Interviewer: The target is a Roadblock/LAMTOR2 domain-containing protein from unclassified Theionarchaea.

Target sequence: MLDVNRFLTKVPGVNGVFLMKNNRIVQSTFKKDVDILLKDLSLITEALKEKYGTVQKISMSGDRNLFFFYHKNMILGIEGDRTISLPLLNIQARVFFKKIDESNQ

Starting binder: MKSLVLFFSSFFSELLREIFELFIYVLKNASPFLLENKISPLRIEVEIDGENYVLEAEINEDGKIKAAAVRKPNPKEEKK

This is the structural model for those sequences.
Amino acid sequence: MLDVNRFLTKVPGVNGVFLMKNNRIVQSTFKKDVDILLKDLSLITEALKEKYGTVQKISMSGDRNLFFFYHKNMILGIEGDRTISLPLLNIQARVFFKKIDESNQ
Amino acid sequence: MKSLVLFFSSFFSELLREIFELFIYVLKNASPFLLENKISPLRIEVEIDGENYVLEAEINEDGKIKAAAVRKPNPKEEKK
């Protein structure tokens, strides 16, 4: 399985990362409990999927930032500060999921 | 007649309203976590089938939502 720690080194400003697969966190550097937030976000993404479409990304931005990338049965979560390059983060997230998909096939 | 215009407006309004209501529910439940992590004033962006939607909110120090609005991002914001 690809190592999520690569985000800490490849994307400046990333302070935390997790990978969830099949509703179970399989890798994490998060020290804070995000289970309630993730449960609530799952309710949102399922409700939207029924009528409007598939959620690919949710970001929550303030002084610090949270990013959630959705791919198949996986959720990649990123915590970072304001120095994060969103274009770089988006590219690295796409590369990460592509490599996982290639490893599974 | 205005049926096609009303249909598009109604669909767009329904989607924006659903995003607003769903995320306001989450903000009420998750406000202690968001305040602890200094995520206020808050901007939430959601990408659904390649389209982006924005909710902006202010959360008071006591965890209550002071103000919120939902919209599509403008062209400048869509340049990433």

Designer: All structures and outcomes here are predicted, not measured, so real binding may differ.

Interviewer: If we make L22->M/N29->A/K38->Y/E45->K in the binder, do we lose affinity?

Designer: Yes, predicted affinity falls sharply. In the parent, L22 rests against target I44 and L48, while K38 and E45 form backbone hydrogen bonds with target D63 and S59. The candidate cannot be placed reliably, so the cause is unclear.

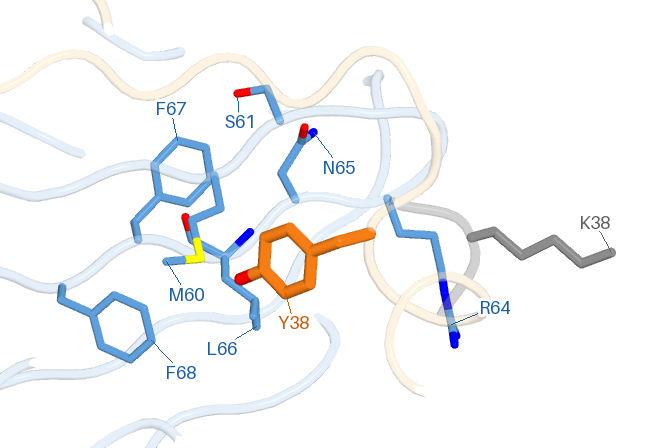
K38->Y overlaid on the parent's pose near target S61, R64 and L66, with the old side chain gray, the new orange and target residues blue. Here and below, any dashes link polar atoms that lie close in one sampled model; a bond that most other predictions lack is treated as absent in the text.

Interviewer: Is I19->L/K38->R likely to hurt the interaction?

Designer: Yes, it is predicted to hurt. Binder L19 meets target L48 more fully, and R38 adds a salt bridge to target D63. However, binder F33, I39 and L42 lose contacts with target L66, S61 and M60, perhaps outweighing those gains.

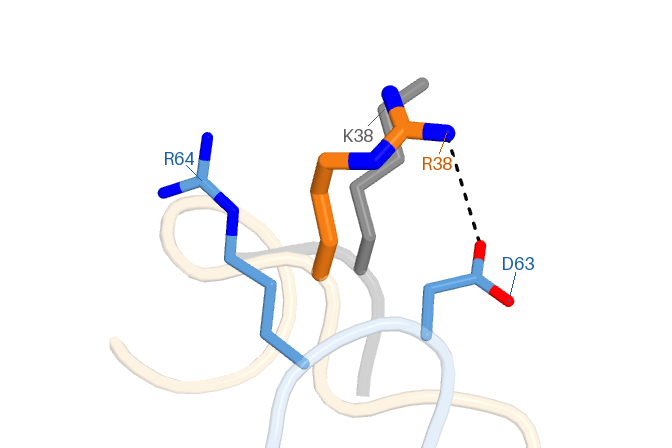
K38->R beside target D63 and R64.

Interviewer: Does E14->D/E36->D/N37->E/D49->Y improve or worsen binding?

Designer: It greatly worsens predicted binding. The parent's loop residue D49 hydrogen-bonds with target T54 and Q56. Tyrosine might not fit there, but without a dependable complex, no single replacement can be blamed.

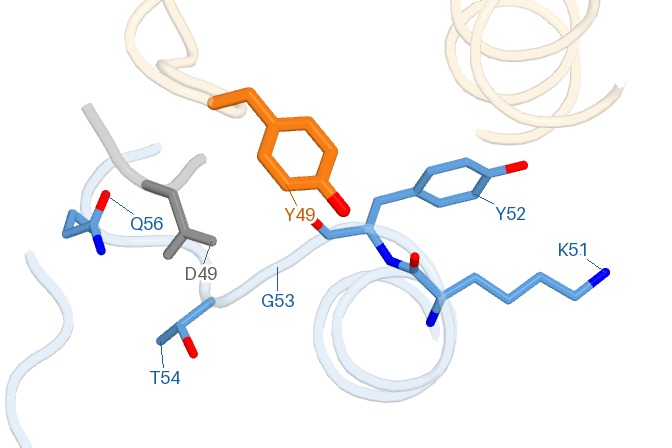
D49->Y overlaid on the parent's pose near target G53, T54 and Q56.

Interviewer: With F23->H/G50->H, do we lose affinity?

Designer: Yes, modelled affinity drops steeply. The parent's helix sets F23 against target I44 and I58, whereas H23 meets target M60 and the binder shifts. H50 keeps its backbone bond to target Q56. Polar histidine may suit the greasy patch poorly.

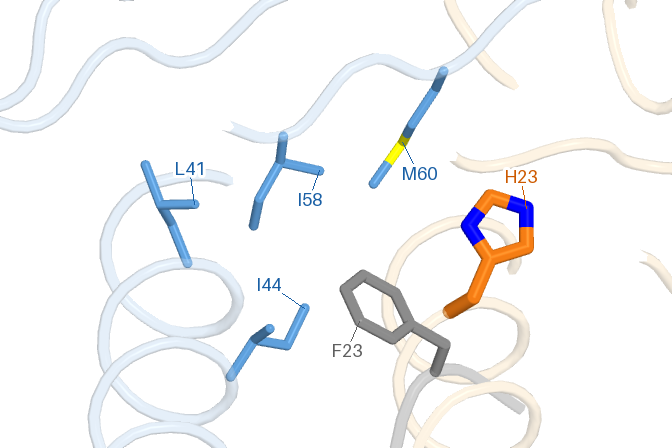
F23->H among target L41, I44, I58 and M60.

Interviewer: Would L22->V/A30->F hurt the interaction?

Designer: Yes, the predicted harm is large. The shorter V22 meets target D40 and I44 but misses L48, while F30 only grazes the target. The binder shifts, and its F33 leaves target V34 and L66.

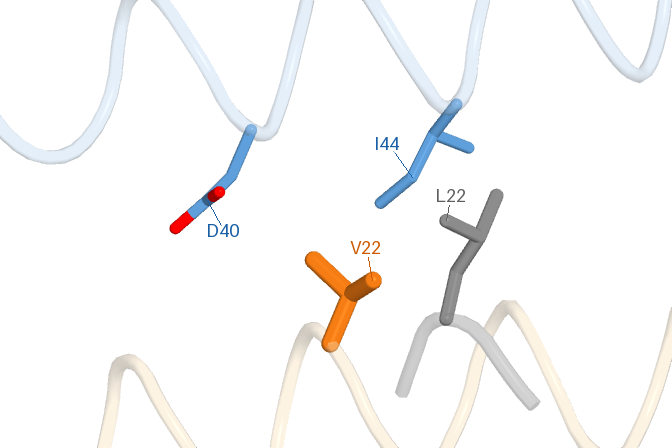
L22->V near target D40 and I44, with the parent overlaid on the new pose.

Interviewer: Can you tell me whether K38->W/V46->D improves or worsens binding?

Designer: It severely worsens computed binding, leaving no trustworthy placement. The parent's strand residue V46 lies against target V55 and I58. Burying a charge there is plausibly costly, although the loop tryptophan could also matter.

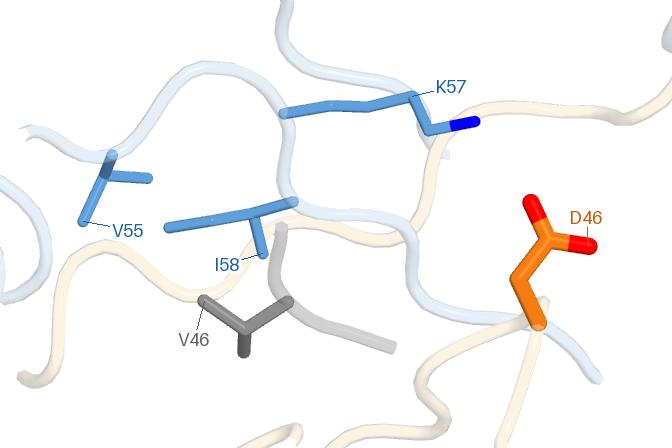
V46->D overlaid on the parent's pose near target V55, K57 and I58.

Interviewer: If we make I48->F/N60->D, does affinity fall?

Designer: Yes, a large fall is predicted. In the parent, I48 sits against target G53, while binder N60 has no lasting contact. A ring might crowd the strand's end, but the candidate's geometry is too uncertain to tell.

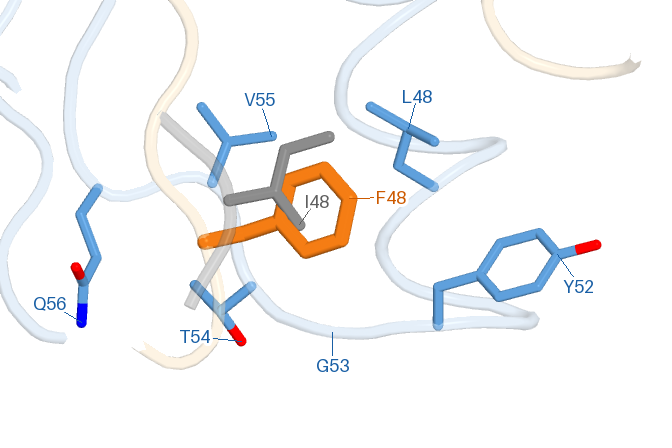
I48->F near target L48, Y52 and G53.

Interviewer: Is F23->V/V26->Y/L34->F/I39->Y likely to hurt?

Designer: Yes, badly, according to the prediction. The parent's F23 and V26 cover target I44, and its I39 touches target M60, S61 and L66. None of the new aromatics holds a contact, and V23 only brushes the target, suggesting lost hydrophobic packing.

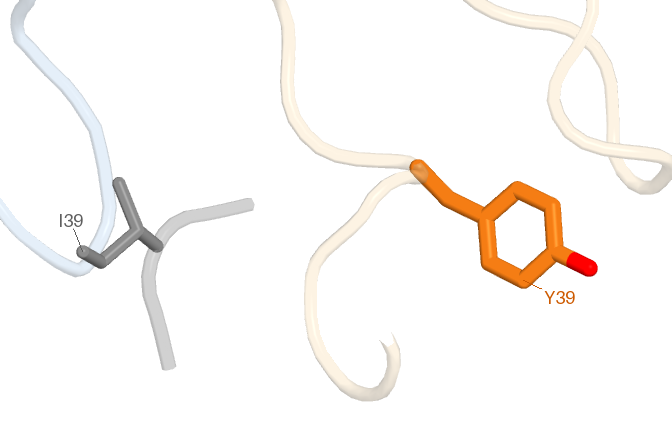
I39->Y with the parent overlaid on the new pose and no target residue close enough to draw.

Interviewer: Does L22->V/E45->N improve or worsen binding?

Designer: It worsens predicted binding greatly, and no credible complex emerges. Shortening binder L22 may again sacrifice contact with target L48. Asparagine could in principle keep the backbone bond to target S59, but its effect is unresolved.

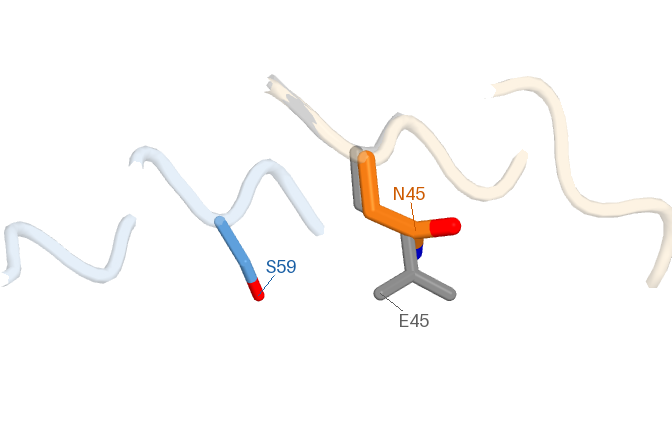
E45->N beside target S59.

Interviewer: Do we lose affinity with E14->K/F33->E/E36->A/E45->M?

Designer: Yes, expected affinity plunges. The parent's helix residue F33 nestles among target V34, L37 and L66, unpromising surroundings for charged glutamate. With several replacements and no reliable placement, that explanation stays tentative.

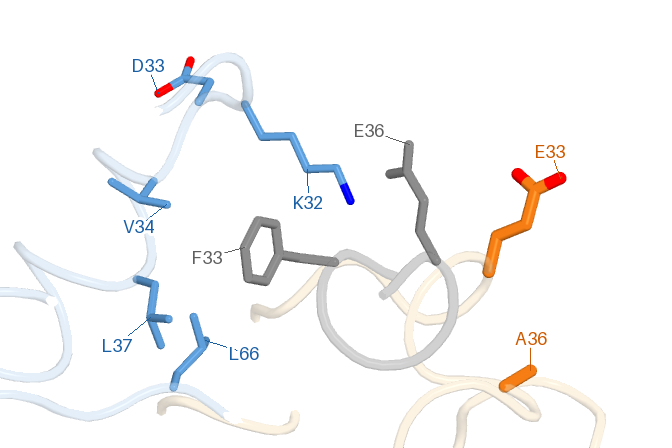
F33->E/E36->A overlaid on the parent's pose near target K32, V34, L37 and L66.

Interviewer: Could you tell me whether E36->Y/R43->V hurts the interaction?

Designer: It is predicted to hurt severely, leaving the arrangement uncertain. The parent's E36 has no persistent contact, and R43 bonds to target S61 through backbone atoms that valine also has. These contacts don't explain the loss.

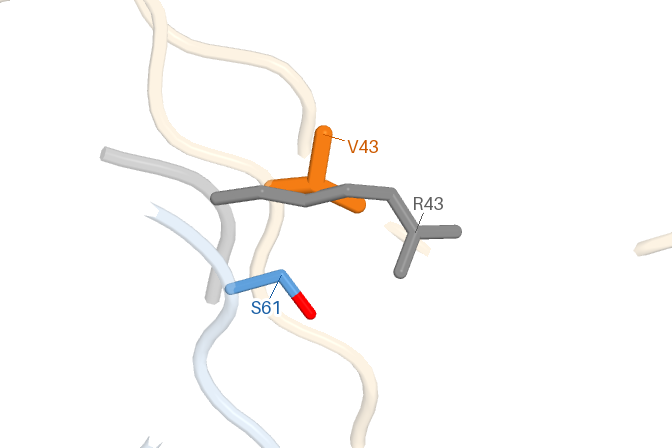
R43->V beside target S61.

Interviewer: Does E14->D/L15->I/N29->H/V46->I improve or worsen binding?

Designer: It improves predicted binding, and this candidate becomes the parent. Where binder N29 only skims target D40, H29 rests against it and forms a hydrogen bond. D14 gains a backbone hydrogen bond to target Y52, I15 still touches that tyrosine, and I46 still covers target V55 and I58. Some packing disappears elsewhere, and the gain belongs to the replacements as a set.

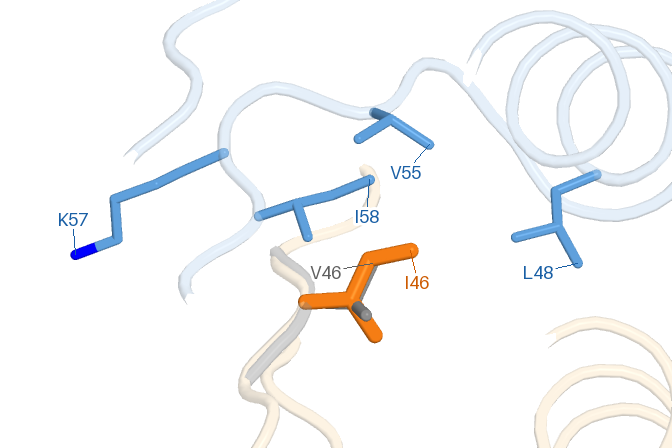
V46->I among target L48, V55, K57 and I58.

Interviewer: If we make I15->A/E45->D, do we lose affinity?

Designer: No, predicted affinity is roughly kept, and the parent stays. A15 still reaches target Y52, and D45 preserves the backbone bond to target S59. Binder I46 loses its packing, but binder I48 picks up target Y52 and V55, possibly compensating.

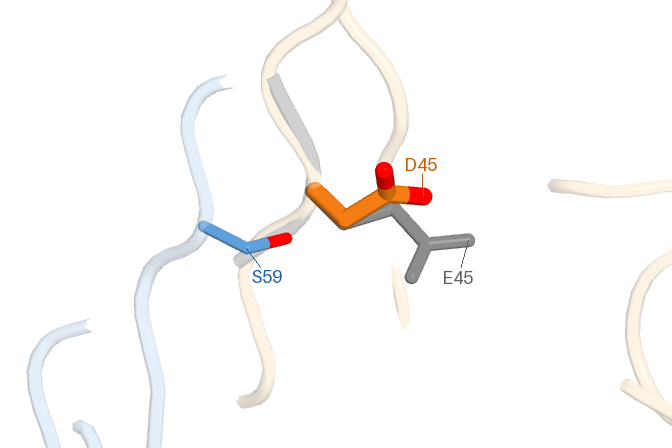
E45->D beside target S59.

Interviewer: Is A30->V/K38->E likely to hurt the interaction?

Designer: Yes, the modelled interaction weakens. V30 gains packing against target L37 and D40, but binder H29 loses its hold on that aspartate. E38 gives up the backbone bonds to target D63 and R64, perhaps because D63 repels it.

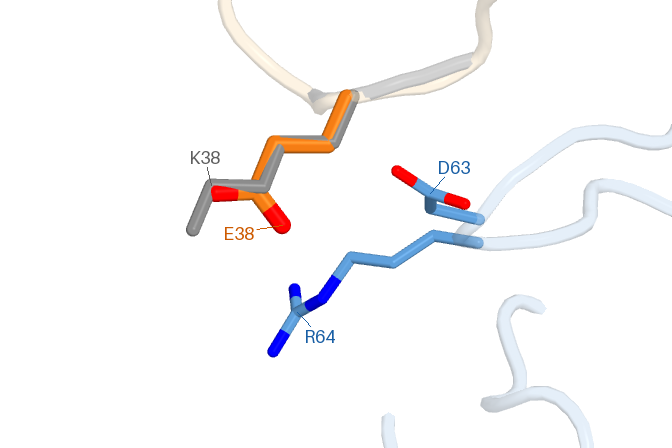
K38->E beside target D63 and R64.

Interviewer: Does V26->L/E78->Q improve or worsen binding?

Designer: It improves computed binding, so both replacements join the parent. Binder V26 touches target D40 and I44, and the longer leucine also reaches target L37, L41 and M60. Binder position 78 makes no lasting contact either way. Fuller hydrophobic packing is a plausible reason, though neither replacement is tested alone.

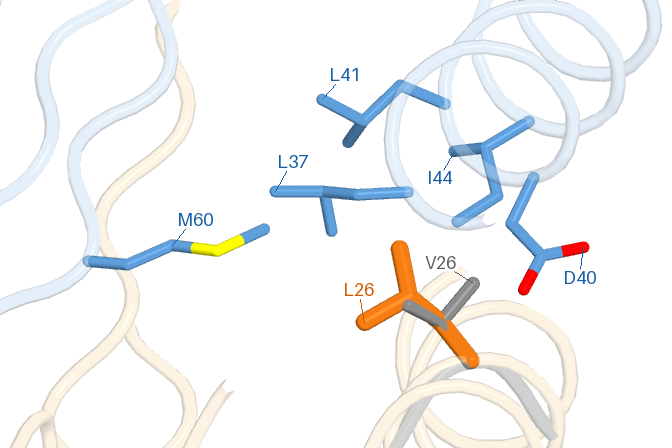
V26->L among target L37, D40, L41, I44 and M60.

Interviewer: With A30->Q/E45->T, does affinity fall?

Designer: No, expected affinity is about the same, and the parent stays. Q30 touches target I36 and L37 and hydrogen-bonds to target D40, while T45 keeps its backbone bond. Binder E36 loses a salt bridge with target K32, which may offset the gains.

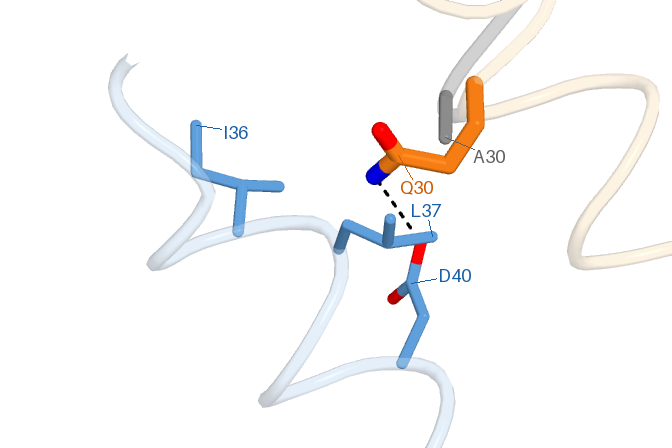
A30->Q near target I36, L37 and D40.

Interviewer: Would I15->T/F23->Q/R43->Y/E47->Q hurt the interaction?

Designer: Yes, a large loss is predicted. Polar T15 and Q23 abandon the packing against target Y52, I44 and I58, and the binder sits differently. Its strand slips register: position 43 pairs with target S59 instead of S61, and position 47 with target T54 instead of Q56 and K57.

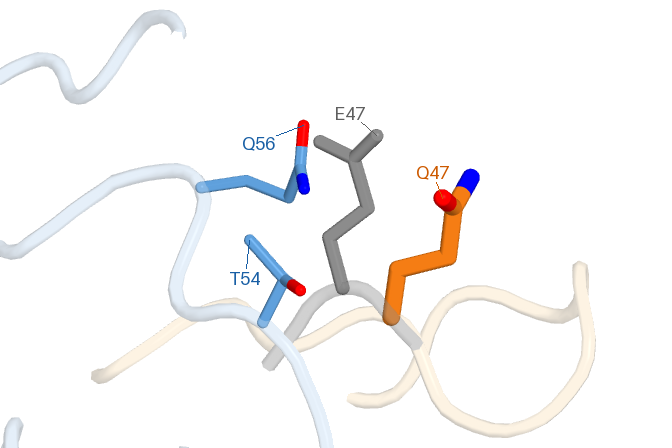
E47->Q near target T54 and Q56, with the parent overlaid on the new pose.

Interviewer: Which design is best overall?

Designer: The one carrying E14->D/L15->I/V26->L/N29->H/V46->I/E78->Q, predicted to bind far better than the start.

Final sequence: MKSLVLFFSSFFSDILREIFELFIYLLKHASPFLLENKISPLRIEIEIDGENYVLEAEINEDGKIKAAAVRKPNPKEQKK

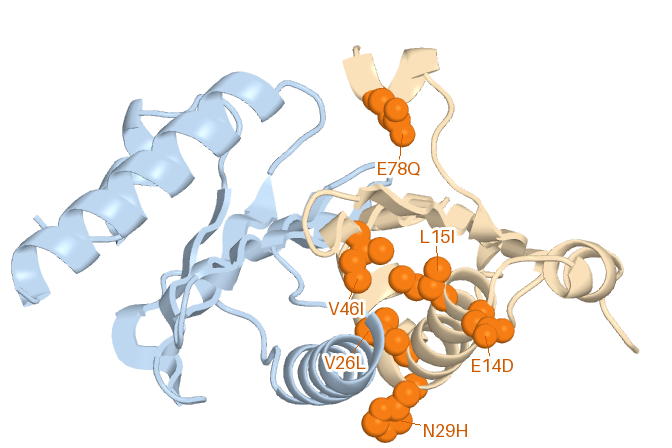
The final complex, with the target pale blue, the binder pale orange and side chains differing from the start as orange spheres.

Interviewer: What does this target want from a binder?

Designer: The predictions favor a hydrophobic helix face beside a paired strand. On the helix, they favor L22, F23 and L26 around target I44, F33 against target V34, L37 and L66, and a hydrogen-bonding side chain such as H29 facing target D40.

Binder positions 43, 45, 47 and 49 pair through their backbones along target T54 to S61, flanked by the binder's aliphatic I39, I46 and I48. Lysine is favored at binder position 38, near target D63. There is some latitude, since neutral candidates carry alanine at 15, glutamine at 30, and aspartate or threonine at 45.

Because replacements come in groups, the warnings are inferences: in the binder, avoid shortening L22, putting polar or charged groups at 23, 33 or 46, and adding aromatics at 26, 39, 43, 48 or 49. New contacts seem to offer little when they cost important existing ones.